# A helical minibinder against an Aspergillus STI1/HOP DP domain-containing protein

The surface covered by the binder was largely helical, with aromatic side chains and a methionine-rich patch bordered by charged residues. It belonged to the target, an STI1/HOP DP domain-containing protein from Aspergillus. All structures were computed rather than measured, as was each verdict on whether a mutation strengthened, weakened or preserved binding.

Target sequence: MTDANTIQTLDTRVGELLAAIESHPMMTGPQPHPTGFYIHDFIRNTHTKLRSLDAQKLQAADPATVKEFQDIRGRNMLAEQLIEGNGPMAQMMLMMGGGPLDFGDTIKQKAREVNAV

Starting binder sequence: MKLSRREREREKRRIRRAMRKAVRAAARQQGLDPDELAREFLNEDEPSEAYPQYMDYMLEKLLKARQ

This is the structural model for those sequences.
């Protein structure tokens, strides 16, 4: 059962992840890295979905709301894979000549903490 | 080597198709709807300011790799 404390912890950790990405030198320069910007946008959209989630229906195990929450968790797992440079999307980016983007240890750790909730 | 506008759009369509395939595969691994996630990642429903910049970046990297 997912409770309000879990949702609040997840919300806080995703906010911290977004802030860490926004502060990274790849994003603060005159032209933010396009791959970094794209991944940030994906995480931000997922965060909006989390903030729109009906916590009372989730706590009551409403099936549609449980599915929405599971989808939010899956999206956050994909975000971590992209940040870590793992999985089929990251492999496609490497094959297309983009190479892995190095977010650094701080951002990678914050992504792992999101998914440890 | 420079491409015409038409040639650049054709290459962007190729990149888009490859991305769609990878996004769909990733979605299935995480239990997400492949078509919904692909539409979001490829900016097919609601334009994102990040997507055009990312597509231009991917195209330029592809063209460099061919040289």

The 67-residue binder met this surface with three helices. Helix 1 lay against target Pro88, Met89 and Met92, helix 2 against Tyr38, Phe42 and Arg75, and helix 3 against Phe37, Tyr38, Met93 and Met96. Each mutant was made from, and compared with, the best design so far, called the incumbent.

1. In the Glu40Ser mutant, predicted recognition of the target was far better. Glu40, in helix 2, had formed a salt bridge with target Arg75, and serine made a hydrogen bond to the same residue. A short, neutral side chain may have fitted this site more comfortably, although packing also changed elsewhere, with binder Val23 moving from target Met89 to Leu78. This mutant became the incumbent.

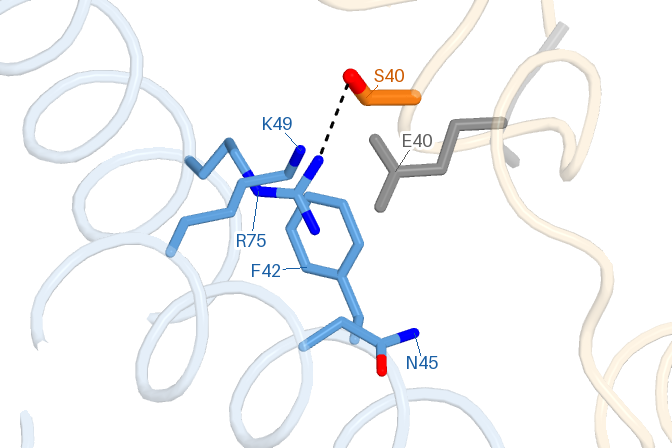
Glu40Ser, with the old side chain in gray, the new one in orange, and target Phe42, Asn45, Lys49 and Arg75 in blue. These views use one predicted model apiece and draw its polar contacts as dashes; the text follows the consensus of the predictions, so the two can differ.

2. Calculations indicated that Ser40Asp/Tyr51Lys/Gln53Val strongly disfavored complex formation. Aspartate restored a salt bridge to target Arg75, but in helix 3 the contacts of Tyr51 with target Tyr38 and of Gln53 with target Phe37 were lost, and the binder shifted on the surface. Uncovering those aromatic rings was a plausible cost, though it could not be separated from the change at position 40.

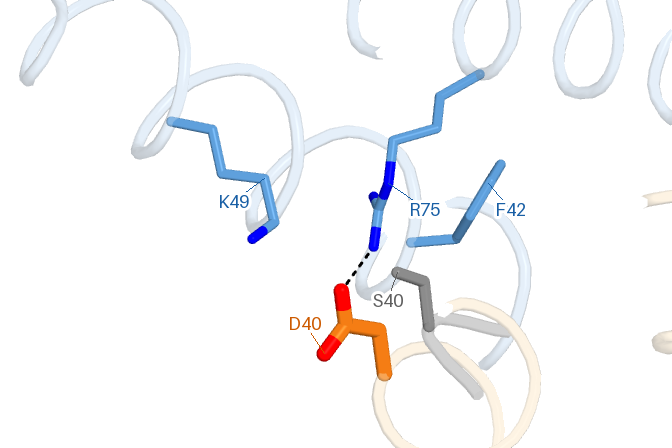
Ser40Asp beside target Phe42, Lys49 and Arg75.

3. For predicted binding, Leu32Asn/Leu37Glu/Tyr57Trp was highly detrimental. Loop residue 32 loosened its contact with target Gly74. In helix 2, Leu37 had rested against target Arg75 and Leu78, whereas glutamate brought a negative charge near target Asp71. In helix 3, tryptophan reached target Met93 but gave up the tyrosine's hydrogen bond to His33. Any of these changes could have contributed.

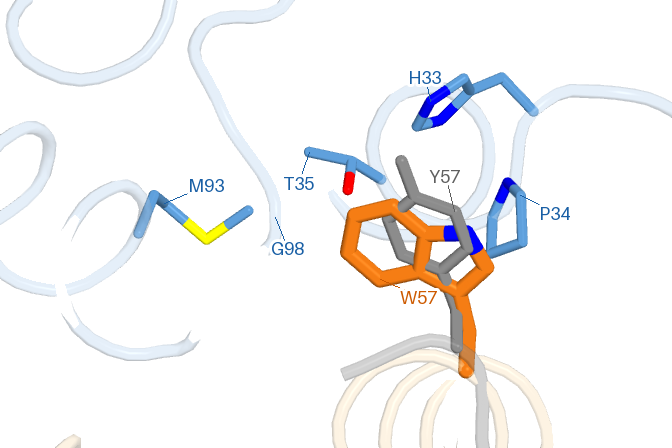
Tyr57Trp with target His33, Pro34, Thr35, Met93 and Gly98.

4. With Tyr54Phe, modelled recognition of the target improved. This helix 3 ring stayed against target Thr35 and Tyr38 and, without its hydroxyl, also met Met93. A wholly nonpolar ring probably suited these surroundings, since burying a hydroxyl is costly unless it finds a hydrogen-bonding partner. Phe54 joined Ser40 in the incumbent.

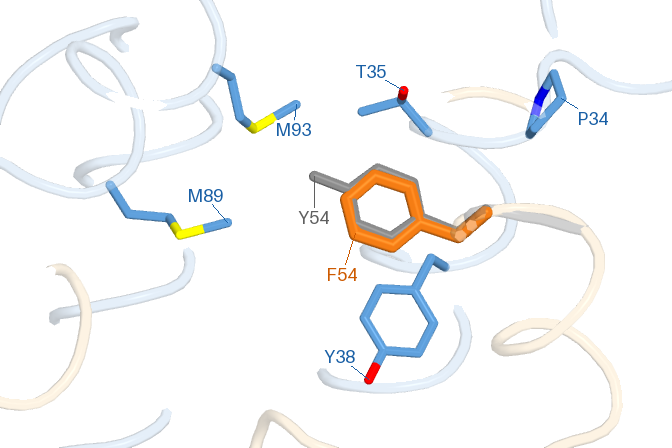
Tyr54Phe among target Pro34, Thr35, Tyr38, Met89 and Met93.

5. Leu32Phe was calculated to be neutral toward complex formation. Leucine in this loop had touched only target Gly74, while phenylalanine spread across Arg73, Gly74 and Met77. Helix 1 meanwhile lost some contacts with target Pro88, Met89 and Met92, which may have offset the gain. The incumbent was retained.

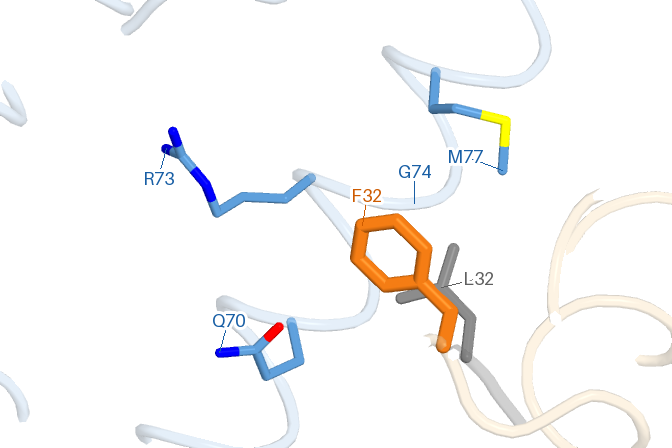
Leu32Phe near target Gln70, Arg73, Gly74 and Met77.

6. Phe54Val was detrimental to computed binding. Valine kept contact with target Tyr38 and picked up Pro34, but it no longer reached Thr35 or Met93. The small, branched side chain seemed unable to span the space that the ring had filled, and Phe54 stayed.

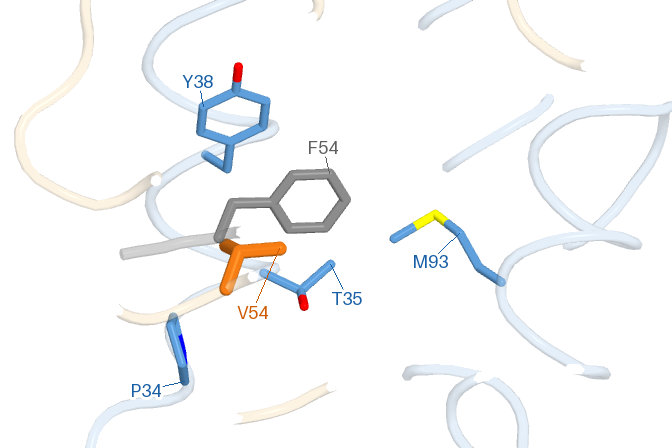
Phe54Val with target Pro34, Thr35, Tyr38 and Met93.

7. In the Leu32Ile/Glu36Arg/Glu46Asn mutant, predicted recognition was essentially unchanged. Isoleucine sat against target Gly74 as leucine had. Glu36, in helix 2, had paired with target Lys67 while lying near the like-charged Asp71. Arginine reversed the arrangement, pairing with Asp71 beside Lys67, so attraction still came with repulsion. Loop residue 46 lost its salt bridge to target Lys49. None of these mutations was kept.

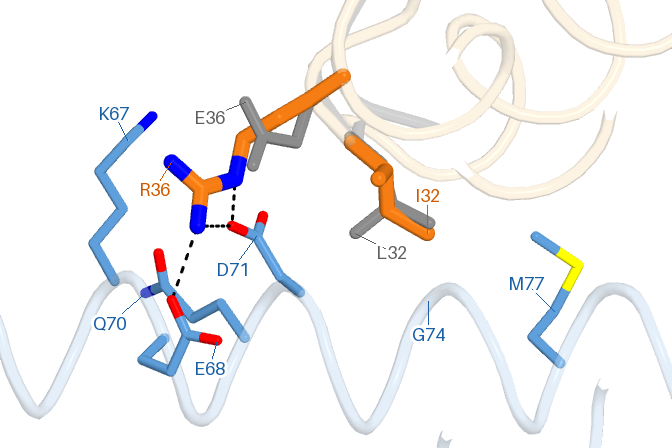
Glu36Arg and Leu32Ile with target Lys67, Asp71, Gly74 and Met77.

8. Calculations indicated that Leu62Tyr neither favored nor disfavored the complex. Both side chains lay against target Met96 from near the end of helix 3, and binder Met58 lost its own contact with that methionine. The larger ring found no new partner, and the incumbent stood.

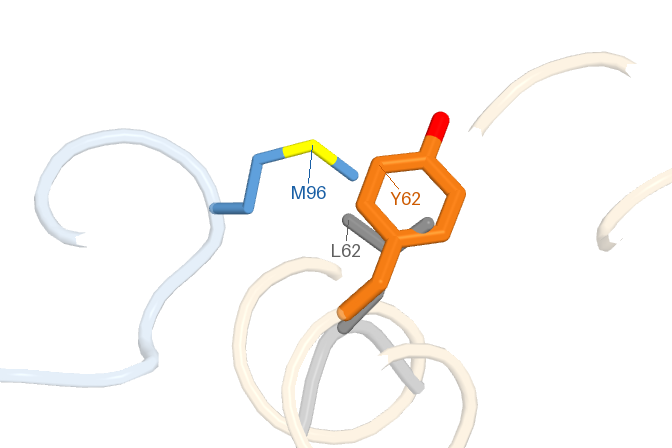
Leu62Tyr beside target Met96.

9. For modelled binding, Ala22Thr was severely detrimental. In helix 1, threonine touched the same target residues as alanine: Pro88, Met89 and Met92. However, binder Ala18 came away from Met92, and Ala25 and Ala26 from Pro88. The added bulk probably propped the helix off a surface that alanine let it approach closely.

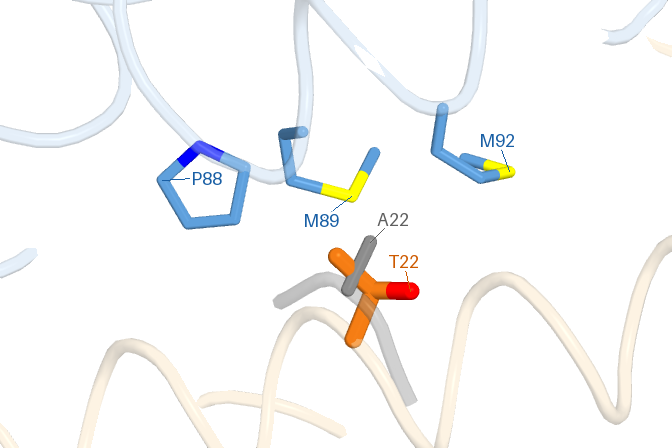
Ala22Thr facing target Pro88, Met89 and Met92.

10. In the Leu42Ile mutant, recognition was predicted to remain intact. Binder residue 42, in helix 2, only grazed target Tyr38 in either form, and the few contact changes elsewhere had no evident net effect. Exchanging similar side chains at so marginal a site left the incumbent in place.

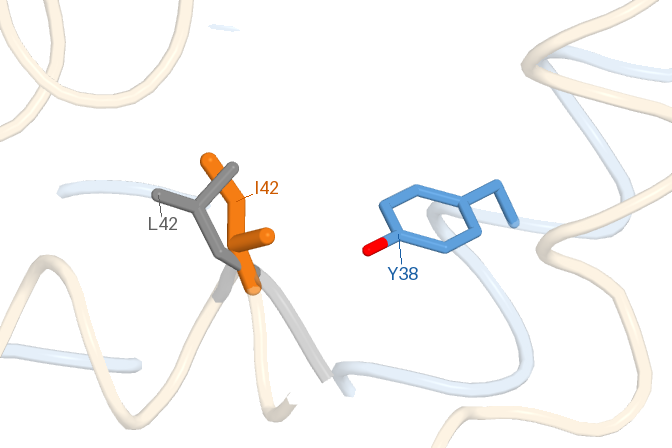
Leu42Ile near target Tyr38.

11. By calculation, Leu32Phe/Glu36Ala/Leu62Tyr favored complex formation. Phe32 extended the loop's contact from target Gly74 to Gln70, Arg73 and Met77. Ala36 gave up the salt bridge to target Lys67 but also removed a negative charge beside Asp71, while binder Asp33 moved close to both. Tyr62 remained against target Met96, now with a hydrogen bond between their backbones. Since Leu32Phe and Leu62Tyr had each been neutral alone, the gain may have come from Glu36Ala or from the combination. All three were carried forward.

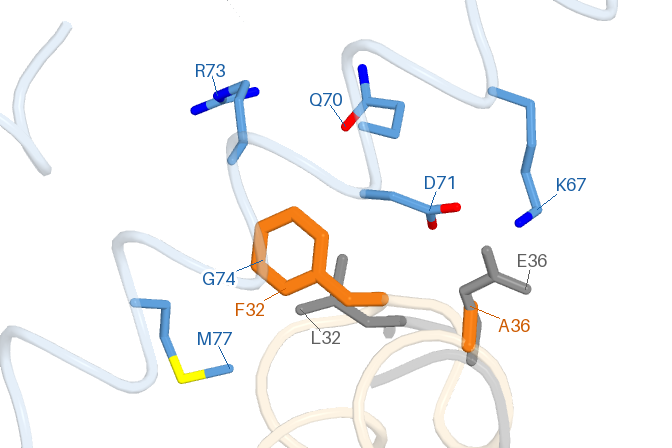
Leu32Phe and Glu36Ala with target Lys67, Gln70, Asp71, Arg73, Gly74 and Met77.

12. For predicted binding, Glu49Lys was neutral. This loop residue brushed target Phe37 as glutamate and Asp41 as lysine, apparently too loosely for its charge to matter. Helix 3 shed contacts with target Phe37, Asp41 and Met93 at no clear cost. The mutation was not retained.

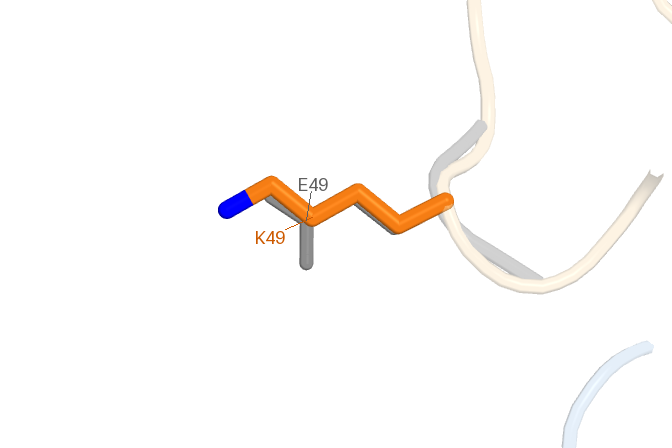
Glu49Lys, with no target residue near enough to be drawn.

13. With Val23Met, computed recognition was preserved. From helix 1, methionine lay against target Leu78 and Met89 just as valine had. The helix gained contacts around target Pro88, Met89 and Met92, while the binder lost others at Gln70, Gly74 and Met77. The site seemed to accept either nonpolar side chain, and valine stayed.

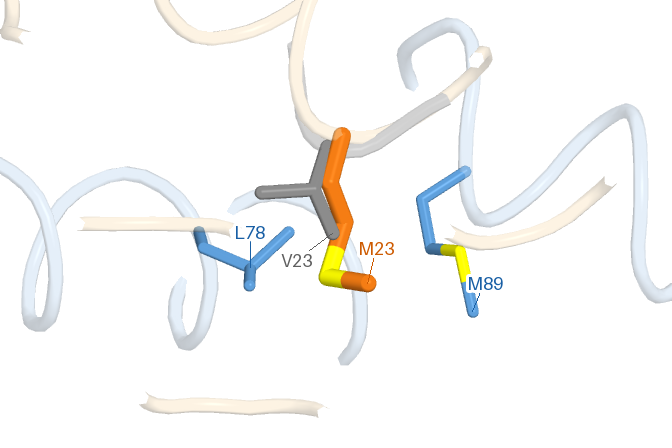
Val23Met beside target Leu78 and Met89.

14. Calculations indicated that Phe32Tyr/Phe54Ile/Ala65Gln disfavored complex formation. Tyr32 kept most of the loop's contacts but lost target Gln70, and Ile54 kept target Thr35 and Tyr38 but lost Met93. Residue 65, at the end of helix 3, merely skimmed the region around target Met96 before and after. Removing the ring at position 54 was a likely cause, given the result with valine, but it was not isolated here.

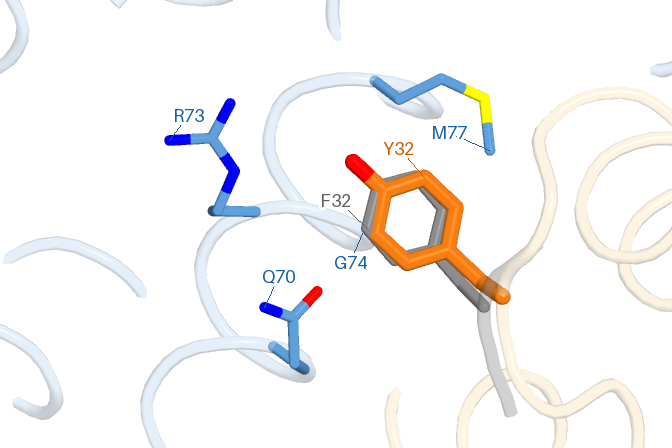
Phe32Tyr with target Gln70, Arg73, Gly74 and Met77.

15. Glu46Gln was neutral for modelled binding. The loop glutamate had formed salt bridges with target Lys49 and Arg75, whereas glutamine hydrogen-bonded to Lys49 and rested against Asn45. A neutral polar group apparently served as well, perhaps because ion pairs must repay the cost of shedding water. The incumbent was unchanged.

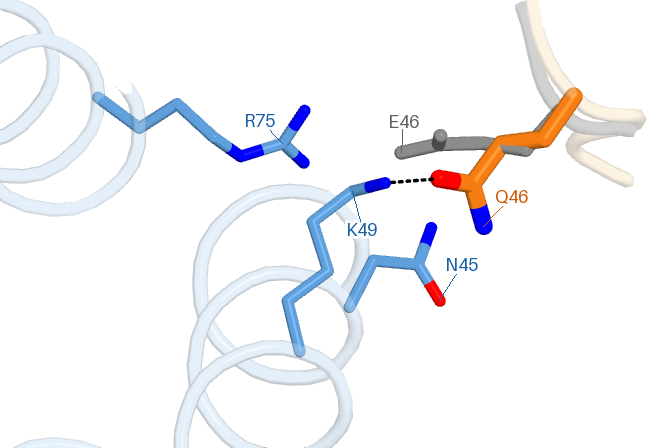
Glu46Gln near target Asn45, Lys49 and Arg75.

16. In the Phe32Leu reversion, predicted recognition was intact. The loop side chain drew back to target Gly74 alone, while helix 1 recovered contacts with Pro88, Met89 and Met92. This mirrored the trade seen in mutant 5 and suggested that the gain in mutant 11 did not require Phe32. The reversion offered no advantage, so phenylalanine remained.

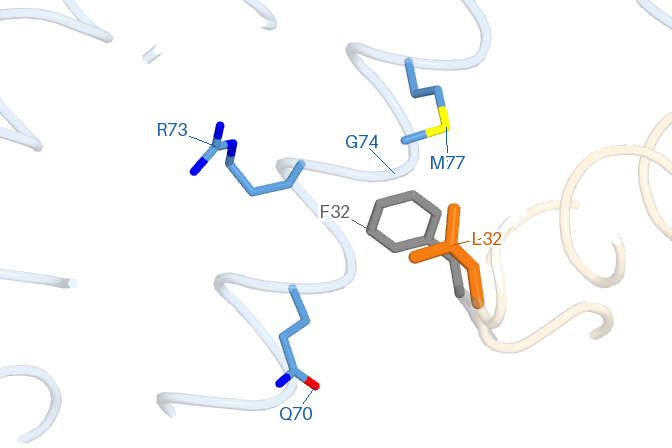
Phe32Leu beside target Gln70, Arg73, Gly74 and Met77.

17. Ala18Gln was calculated to be neutral toward complex formation. Alanine, in helix 1, had sat against target Met96, and glutamine made only glancing contact with Met92 and Met96. Unlike position 22, a turn further along, this site appeared to have room for a larger polar group. The mutation was not adopted.

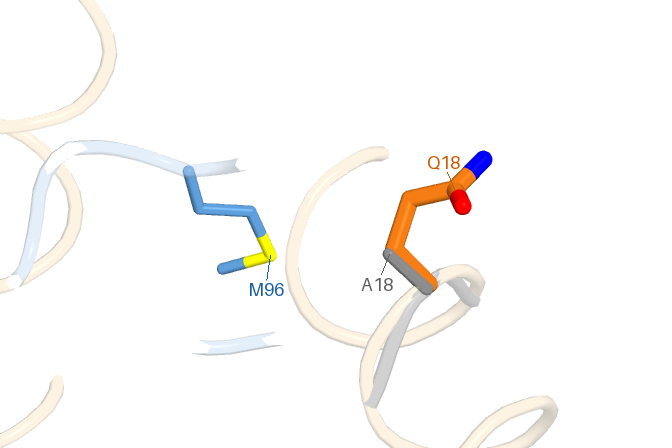
Ala18Gln near target Met96.

The best design overall was mutant 11, which differed from the start by Leu32Phe/Glu36Ala/Glu40Ser/Tyr54Phe/Leu62Tyr. It ranked far above the start in predicted binding, and its interface was modelled with confidence.

Final binder sequence: MKLSRREREREKRRIRRAMRKAVRAAARQQGFDPDALARSFLNEDEPSEAYPQFMDYMLEKYLKARQ

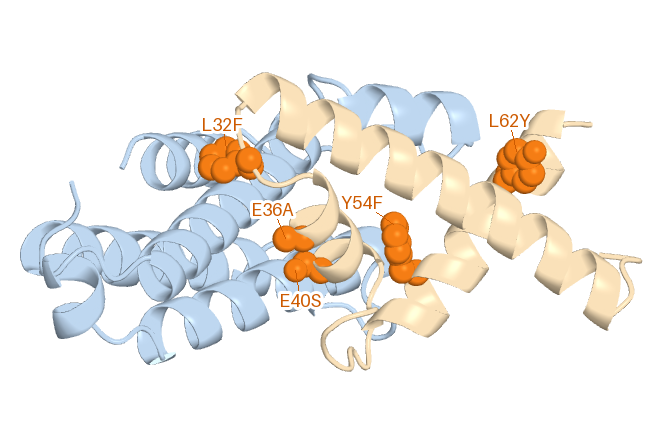
The final complex, with the target in pale blue, the binder in pale orange, and side chains that differ from the start as orange spheres.

The predictions favored a close nonpolar fit over the target's aromatic and methionine-rich surface. Binder position 54 did best with phenylalanine, which spanned target Thr35, Tyr38 and Met93. Position 22 called for a side chain as small as alanine, while position 23 accepted valine or methionine. Binder Phe41, set among target Tyr38, Phe42, Leu82 and Met89, also looked central, although it was never varied. Leu37, Tyr51, Gln53 and Tyr57 seemed worth keeping in the binder, on the weaker evidence of combined mutations.

Along the charged border, the predictions favored serine at position 40, hydrogen-bonded to target Arg75, and less certainly alanine at position 36, where either charge met a like-charged neighbor. Binder positions 18, 32, 42, 46, 49 and 62 tolerated the single mutations tried. The features to avoid were added bulk at position 22, a hydroxyl or loss of the ring at 54, glutamate at 40, and possibly aspartate there or a negative charge at 37.